An antibody against this site has to satisfy two kinds of chemistry: an extended N-terminal strand and loop, whose backbone offers hydrogen bonds, and a helix that mixes hydrophobic side chains with positively charged ones. The target was a ParE-like toxin domain-containing protein from Enterobacterales, and the binder was an antibody Fv. All structures and effects described here were computed, not determined by experiment.

Target sequence: MITLAGTAARPDIYRKAIAMLKQFRLGRRVFTRIKPYGYLKINIGHRWRLLSKNDGRDWRLMTHETYNVESKKR

Starting Fv: VH: QVQLVQSGAEVKKPGASVKVSCKASGYTFTRSFMNWVRQAPGQGLEWMGEINIPFDIVYYDEKFQGRVTMTRDTSISTAYMELSRLRSDDTAVYYCARSHLRDWRYFLYWGQGTTVTVSS VL: DIQMTQSPSFLSASVGDRVTITCRASQSVGSYFAWYQQKPEKAPKRLIYKASTLSSGVPSRFSGSGSGTEFTLTISSLQPEDFATYYCQQTYGTLLTFGQGTKLEIK

Predicted complex (target, then binder):
Amino acid sequence: MITLAGTAARPDIYRKAIAMLKQFRLGRRVFTRIKPYGYLKINIGHRWRLLSKNDGRDWRLMTHETYNVESKKR
Amino acid sequence: QVQLVQSGAEVKKPGASVKVSCKASGYTFTRSFMNWVRQAPGQGLEWMGEINIPFDIVYYDEKFQGRVTMTRDTSISTAYMELSRLRSDDTAVYYCARSHLRDWRYFLYWGQGTTVTVSS
Amino acid sequence: DIQMTQSPSFLSASVGDRVTITCRASQSVGSYFAWYQQKPEKAPKRLIYKASTLSSGVPSRFSGSGSGTEFTLTISSLQPEDFATYYCQQTYGTLLTFGQGTKLEIK
């Protein structure tokens, strides 16, 4: 089970996020491991991101602006 | 004909858990989403979350995060919603609702509802 | 999150009246919008989806209009069986929200 949460987004963004999480579950490398804490990131177009702070069990969907802040927090 | 049949009414004490089932028939269960909506007595509709049936990916409203678990068993075409650490304000009718693939989250089909009463 | 506000909260009208109920979204939802009717102790019934599309089996006296932030449900000639509570719903965001409801009472 993968849990998705986060900011309300358009239906097309949500569907793309689900599609990427399906690929992640199938073992495909759709993510980047990021500094400084080794979180996982998935890009959803230019303006949206999926961020996981626990190795892909829980994901947050967020704007790029929110991601720039959240990716630096412990 | 699409049909959603829910489990029977439950009476629980504060701090307990409840698990409501929703058995689907008349459509391809694994090509759908199941949503859970509740309604406290005399109140409006409150969306709790959804489960993507084929991929087992859940999305919860933040107010239920950490207390709700949505699951499914595709072998018996049944979805489940479990709510833990029950409080008296969790007293409500709980509905499962299915949307058509083309008409995502437009709930044409609803279960009959399951009354959950939380009292000491 | 997208908040949905209905107006009025209560409406009293006579059989044969033209009735309108409005719903305002806190941000644009395009046409990702629906109306539901709920009678006491029953599950909600979908009346309108995609803002203006009538669900199968719903009488033609019901119609929906609007896009973006403001939406209207119209009952052209109120019937006794239309006594119910009406809810709007947005389906644009990942977080699905309903309006608070409008209780329609028949005089």

Numbering runs sequentially along each chain, and "the parent" means the best design at that point.

## Light-chain G93V

Gly93 in CDR-L3 only grazed target Ala9. The variant was predicted to bind about as strongly as the parent. Valine packed against target Ala8 and Ala9, but heavy-chain Trp104 lost contact with target Arg15, perhaps cancelling the gain. Glycine stayed.

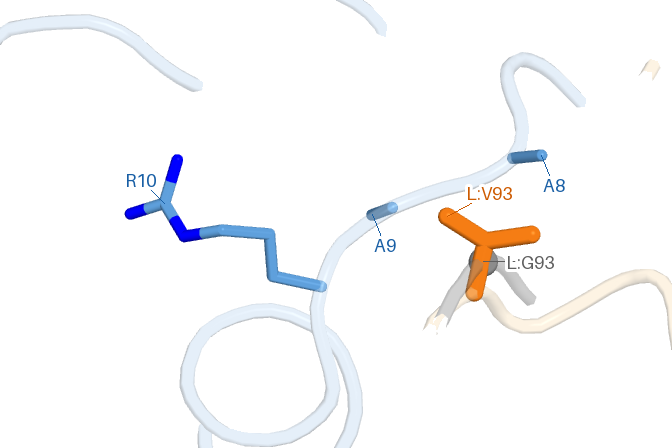
Light-chain G93V beside target Ala8, Ala9 and Arg10, with the old residue gray, the new one orange and the target blue. Each close-up shows one of several predicted models, with close polar atoms joined by dashes; only those that persist from model to model count as bonds in the text.

## Heavy-chain D56G+I57T

In CDR-H2, Asp56 lay against target Met1, and Ile57 against target Ile2 and Leu21. This was probably a far worse binder, with no reliable modelled pose. The smaller, more polar threonine may have suited that hydrophobic patch poorly, or glycine may have loosened the loop.

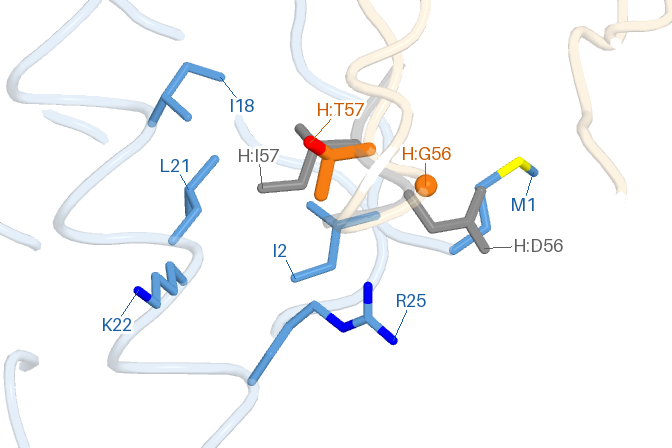
Heavy-chain D56G+I57T overlaid on the parent's pose, near target Met1, Ile2 and Leu21.

## Heavy-chain V58F + light-chain T91W+T94N

Val58 touched target Met1 and Thr3 and paired its backbone with Ile2 and Leu4. Thr91 brushed target Pro11, while Thr94 hydrogen-bonded to target Ala9 and touched Tyr14. Together the replacements greatly weakened the predicted association. No dependable complex emerged; crowding was plausible, but no single replacement could be blamed.

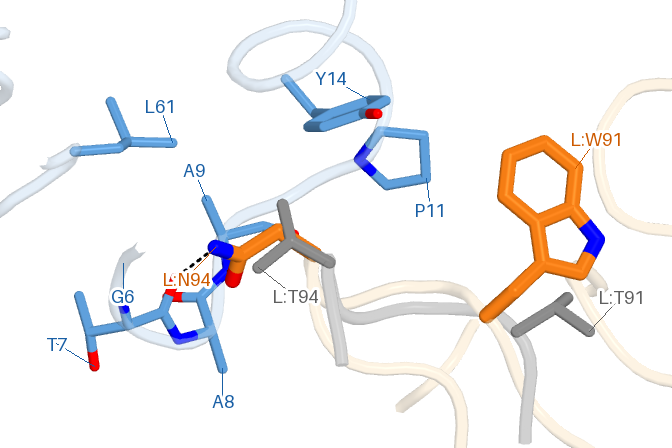
Light-chain T91W+T94N with target Ala9, Pro11 and Tyr14.

## Light-chain Y92W

Tyr92 in CDR-L3 rested on target Arg10 and Pro11. Predicted binding roughly matched that of the parent, which was retained. Tryptophan covered the same residues, while heavy-chain Trp104 lost its contact with Pro11. The larger ring apparently offered no net advantage.

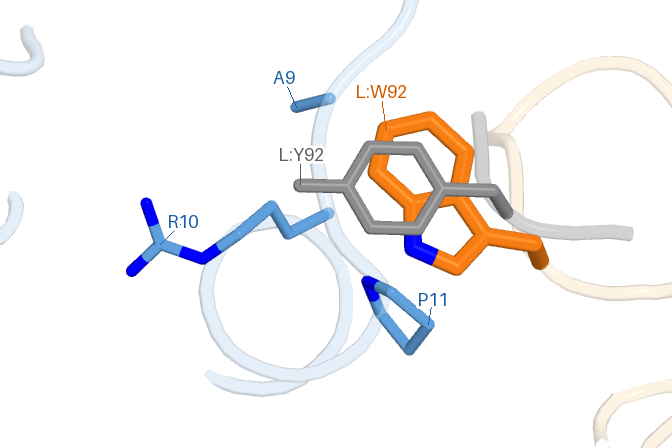
Light-chain Y92W beside target Ala9, Arg10 and Pro11.

## Light-chain G93W+T94L

Gly93 scarcely reached target Ala9, whereas Thr94 hydrogen-bonded to it and packed against target Tyr14. The modelling pointed to a much worse binder and could not place it confidently. Leucine lacks threonine's hydroxyl, and two bulkier neighbours may have held CDR-L3 away from the target backbone.

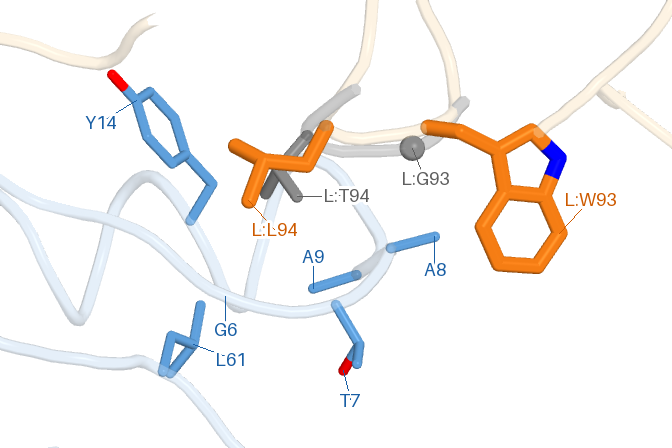
Light-chain G93W+T94L near target Ala8, Ala9 and Tyr14.

## Heavy-chain D56M+R105M + light-chain T94Y

Asp56 touched target Met1, Arg105 in CDR-H3 grazed target Tyr14, and Thr94 engaged target Ala9 and Tyr14. Relative to the parent, computed association was far weaker, with no trustworthy pose. Tyrosine may have been too large for position 94, although the methionines confounded that reading.

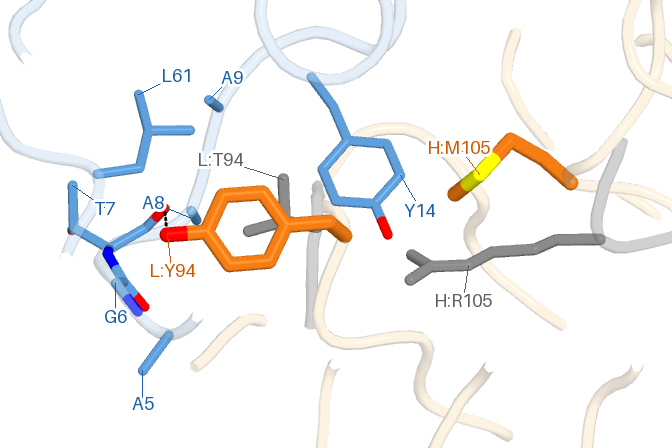
Light-chain T94Y and heavy-chain R105M around target Ala9 and Tyr14.

## Heavy-chain V58Y

Val58 paired with the target strand and sat against its Met1 and Thr3. The variant was expected to bind far less strongly than the parent, and its placement was uncertain. This lone replacement suggested that strand pairing needed something compact here, such as the beta-branched valine.

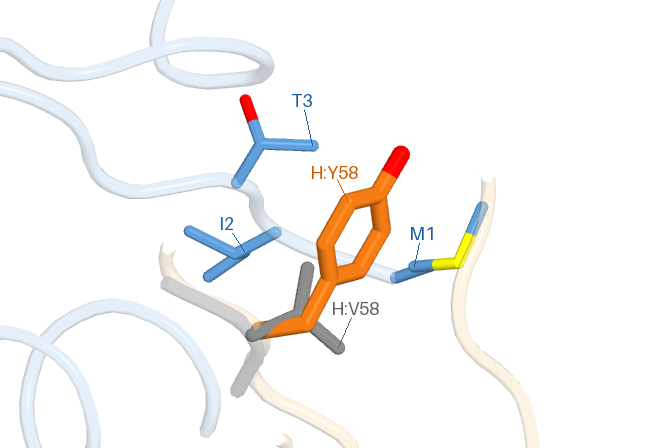
Heavy-chain V58Y alongside target Met1, Ile2 and Thr3.

## Heavy-chain I57R + light-chain Y92F

Ile57 contacted target Ile2 and Leu21, and Tyr92 covered target Arg10 and Pro11. The prediction was a far poorer binder without a convincing pose. Putting a charge against hydrophobic residues seemed a likelier cause than removing the tyrosine hydroxyl, but neither was tested alone.

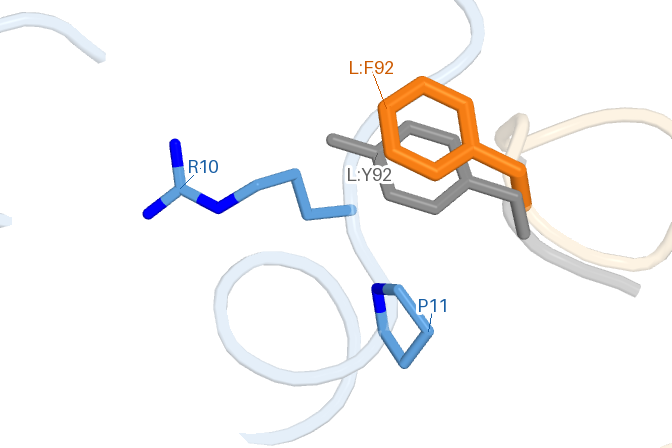
Light-chain Y92F overlaid on the parent's pose, beside target Arg10 and Pro11.

## Light-chain G93F

Gly93 made only marginal contact with target Ala9. Phenylalanine weakened the modelled association. Its ring reached target Ala8 and Ala9 just as valine had, so the contacts alone did not explain the decline.

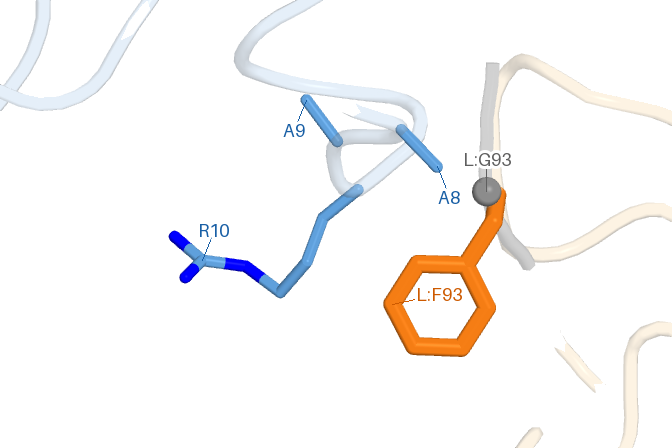
Light-chain G93F next to target Ala8, Ala9 and Arg10.

## Heavy-chain F55D + light-chain G93V

Phe55 in CDR-H2 leaned on target Lys22, with its backbone hydrogen-bonded to target Arg25; Gly93 skimmed target Ala9. The variant was computed to bind less strongly than the parent. Asp55 kept both interactions, the heavy-chain Asp56 backbone gained a bond to Arg25, and Val93 met target Ala8 and Ala9. Since G93V alone had been neutral, losing the ring was the likely cost, despite aspartate's complementary charge.

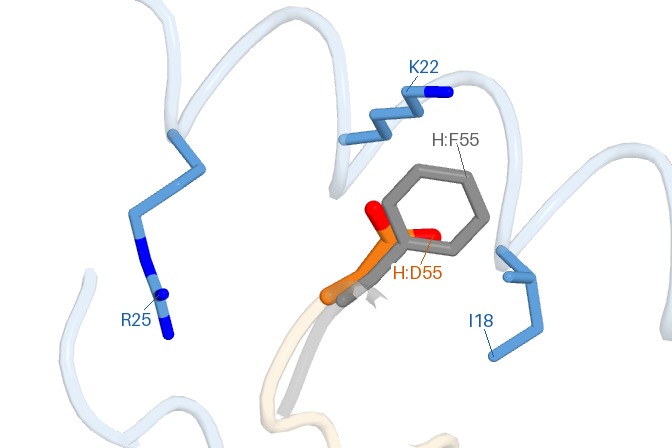
Heavy-chain F55D with target Ile18, Lys22 and Arg25.

## Heavy-chain N52F + light-chain V29I

Asn52 in CDR-H2 hardly reached target Ile18, and Val29 in CDR-L1 had no persistent target contact. This was predicted to be a far better binder and became the parent. Phe52 packed onto Ile18, while Ile29 remained off the interface. Covering that hydrophobic helix residue probably drove the gain, although an indirect contribution from V29I could not be excluded.

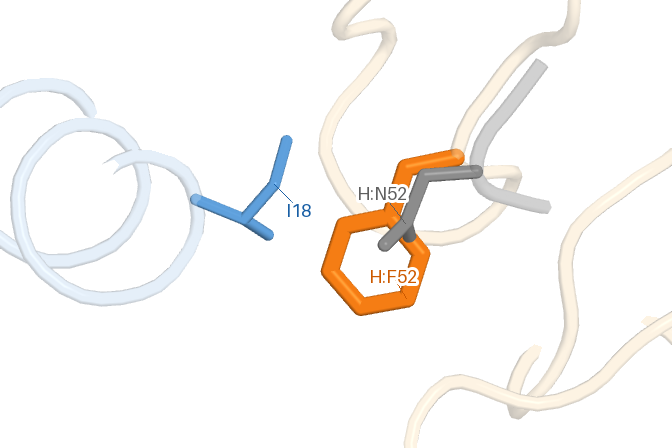
Heavy-chain N52F beside target Ile18.

## Heavy-chain E50S+F55W + light-chain Y32F

Glu50 hydrogen-bonded to target Tyr14, Phe55 now spanned target Lys22, Arg25 and Leu26, and Tyr32 touched target Pro11. The combination sharply weakened the predicted association. Ser50 lost the hydrogen bond, Trp55 stopped packing against Arg25 but kept its backbone bond, and heavy-chain Ile57 lost target Ile2. Phe32 still touched Pro11, so the trouble probably lay in CDR-H2.

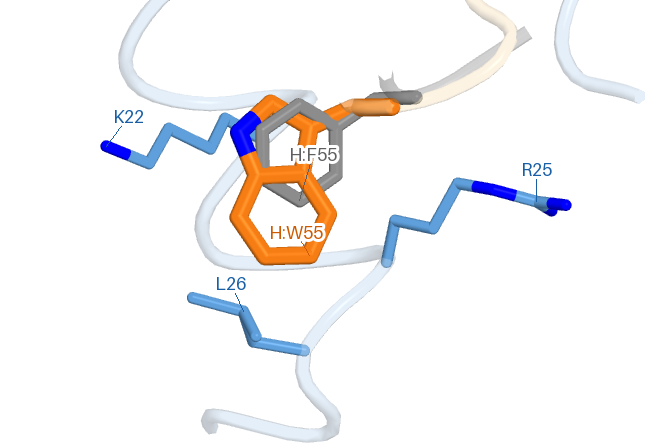
Heavy-chain F55W with target Lys22, Arg25 and Leu26.

## Heavy-chain E50D + light-chain Y92Q

Glu50 was bonded to target Tyr14, and Tyr92 lay over target Arg10 and Pro11. In the model, the variant bound less strongly than the parent. Asp50 preserved the bond, but Gln92 only skimmed the target. Lost aromatic packing seemingly outweighed new heavy-chain contacts, from Phe33 and Arg105 to target Tyr14 and from Tyr60 to target Thr3.

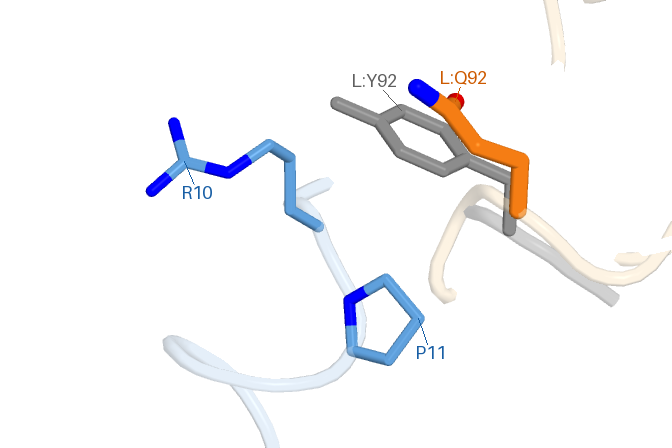
Light-chain Y92Q beside target Arg10 and Pro11.

## Light-chain T94S

In this parent, Thr94 touched target Ala9 and Tyr14 but lacked its original hydrogen bonds. The variant came out as a better predicted binder and was carried forward. Ser94 restored the bonds to the Ala9 backbone and kept the Tyr14 contact, while light-chain Leu95 gained target Ala8. Removing a methyl group probably let the loops settle closer.

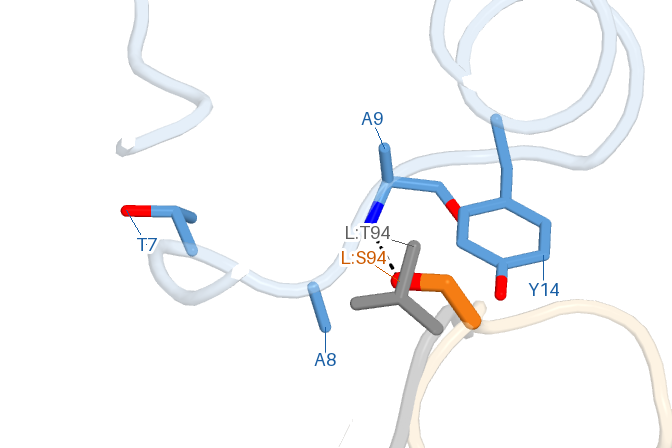
Light-chain T94S near target Ala8, Ala9 and Tyr14.

## Heavy-chain L101E

Leu101 in CDR-H3 just brushed target Arg15. Relative to the parent, the replacement weakened the computed association. Glutamate formed no salt bridge or other lasting target contact, although heavy-chain Glu50 and light-chain Ser94 gained some packing. The cause was unclear, though an unpaired charge may have been costly.

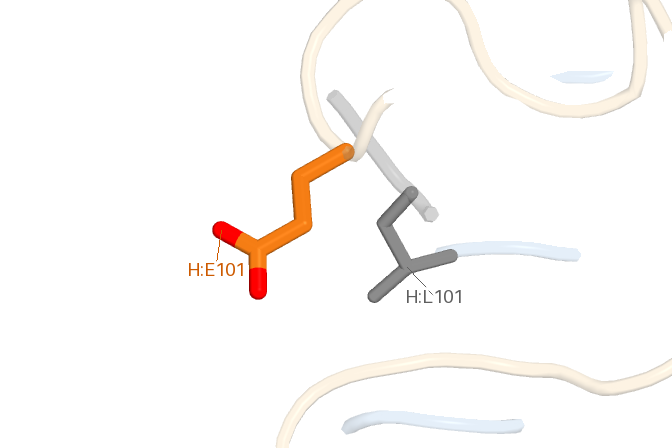
Heavy-chain L101E, with the parent overlaid on the variant's pose.

## Heavy-chain F55L + light-chain Y92R+L95W

Phe55 covered target Lys22, Arg25 and Leu26, Tyr92 covered target Arg10 and Pro11, and Leu95 touched target Ala8. This was expected to be a much worse binder. Leu55 retained only Lys22, and Arg92 lost Pro11 while bringing its positive charge close to Arg10. Trp95 left Ala8 and hydrogen-bonded to the target Gly6 backbone, apparently too little to offset the lost packing and likely repulsion.

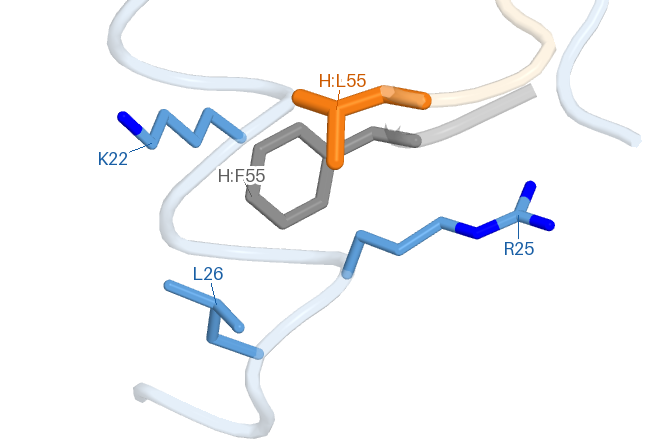
Heavy-chain F55L with target Lys22, Arg25 and Leu26.

## Heavy-chain P54K+Y59R + light-chain G93S

Pro54 made no consistent target contact, Tyr59 lay against target Leu4, Ala5 and Tyr14, and Gly93 grazed target Ala9. These replacements strengthened the predicted association, and all were kept. Arg59 preserved the packing and hydrogen-bonded to the backbone of target Ala5 and Gly6. Lys54 stayed clear of the target, and Ser93 only brushed target Ala8 and Ala9. Arginine, with its long aliphatic stem and hydrogen-donating tip, was the likeliest contributor, though it was never tested alone.

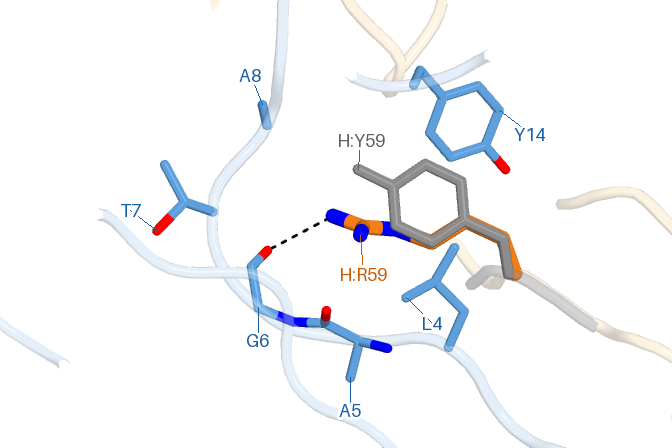
Heavy-chain Y59R among target Leu4, Ala5, Gly6 and Tyr14.

## What the predictions favored

The best design combined heavy-chain N52F+P54K+Y59R with light-chain V29I+G93S+T94S. It had a confidently modelled interface and was predicted to bind far better than the starting Fv.

Final Fv: VH: QVQLVQSGAEVKKPGASVKVSCKASGYTFTRSFMNWVRQAPGQGLEWMGEIFIKFDIVRYDEKFQGRVTMTRDTSISTAYMELSRLRSDDTAVYYCARSHLRDWRYFLYWGQGTTVTVSS VL: DIQMTQSPSFLSASVGDRVTITCRASQSIGSYFAWYQQKPEKAPKRLIYKASTLSSGVPSRFSGSGSGTEFTLTISSLQPEDFATYYCQQTYSSLLTFGQGTKLEIK

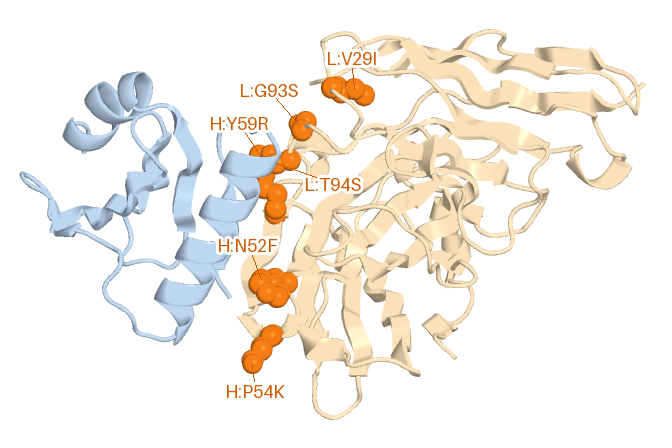
The final complex, with the target pale blue, the binder pale orange and side chains that differ from the start as orange spheres.

Heavy-chain CDR-H2 carried much of the interface. Along the target strand, the predictions favored hydrophobic Ile57, compact Val58 for backbone pairing, and Arg59 for both packing and hydrogen bonds. Against the helix, they favored an acid at 50 for target Tyr14, phenylalanine at 52 for target Ile18, and another at 55 across target Lys22, Arg25 and Leu26. Heavy-chain Trp104 covered target Pro11, Tyr14 and Arg15 but was never varied.

On the light chain, the preference was for an aromatic ring at 92 over target Arg10 and Pro11, a small residue at 93, and serine at 94 against the target Ala9 backbone.

The predictions argued against large rings at heavy-chain 58 and light-chain 93. Less certainly, because the replacements came in combinations, they disfavored bulk at light-chain 94, polarity at heavy-chain 57 and positive charge at light-chain 92. Acids introduced near the basic helix residues did not help either: this surface seemed to reward fitted hydrophobic packing and hydrogen bonds to its backbone more than simple charge matching.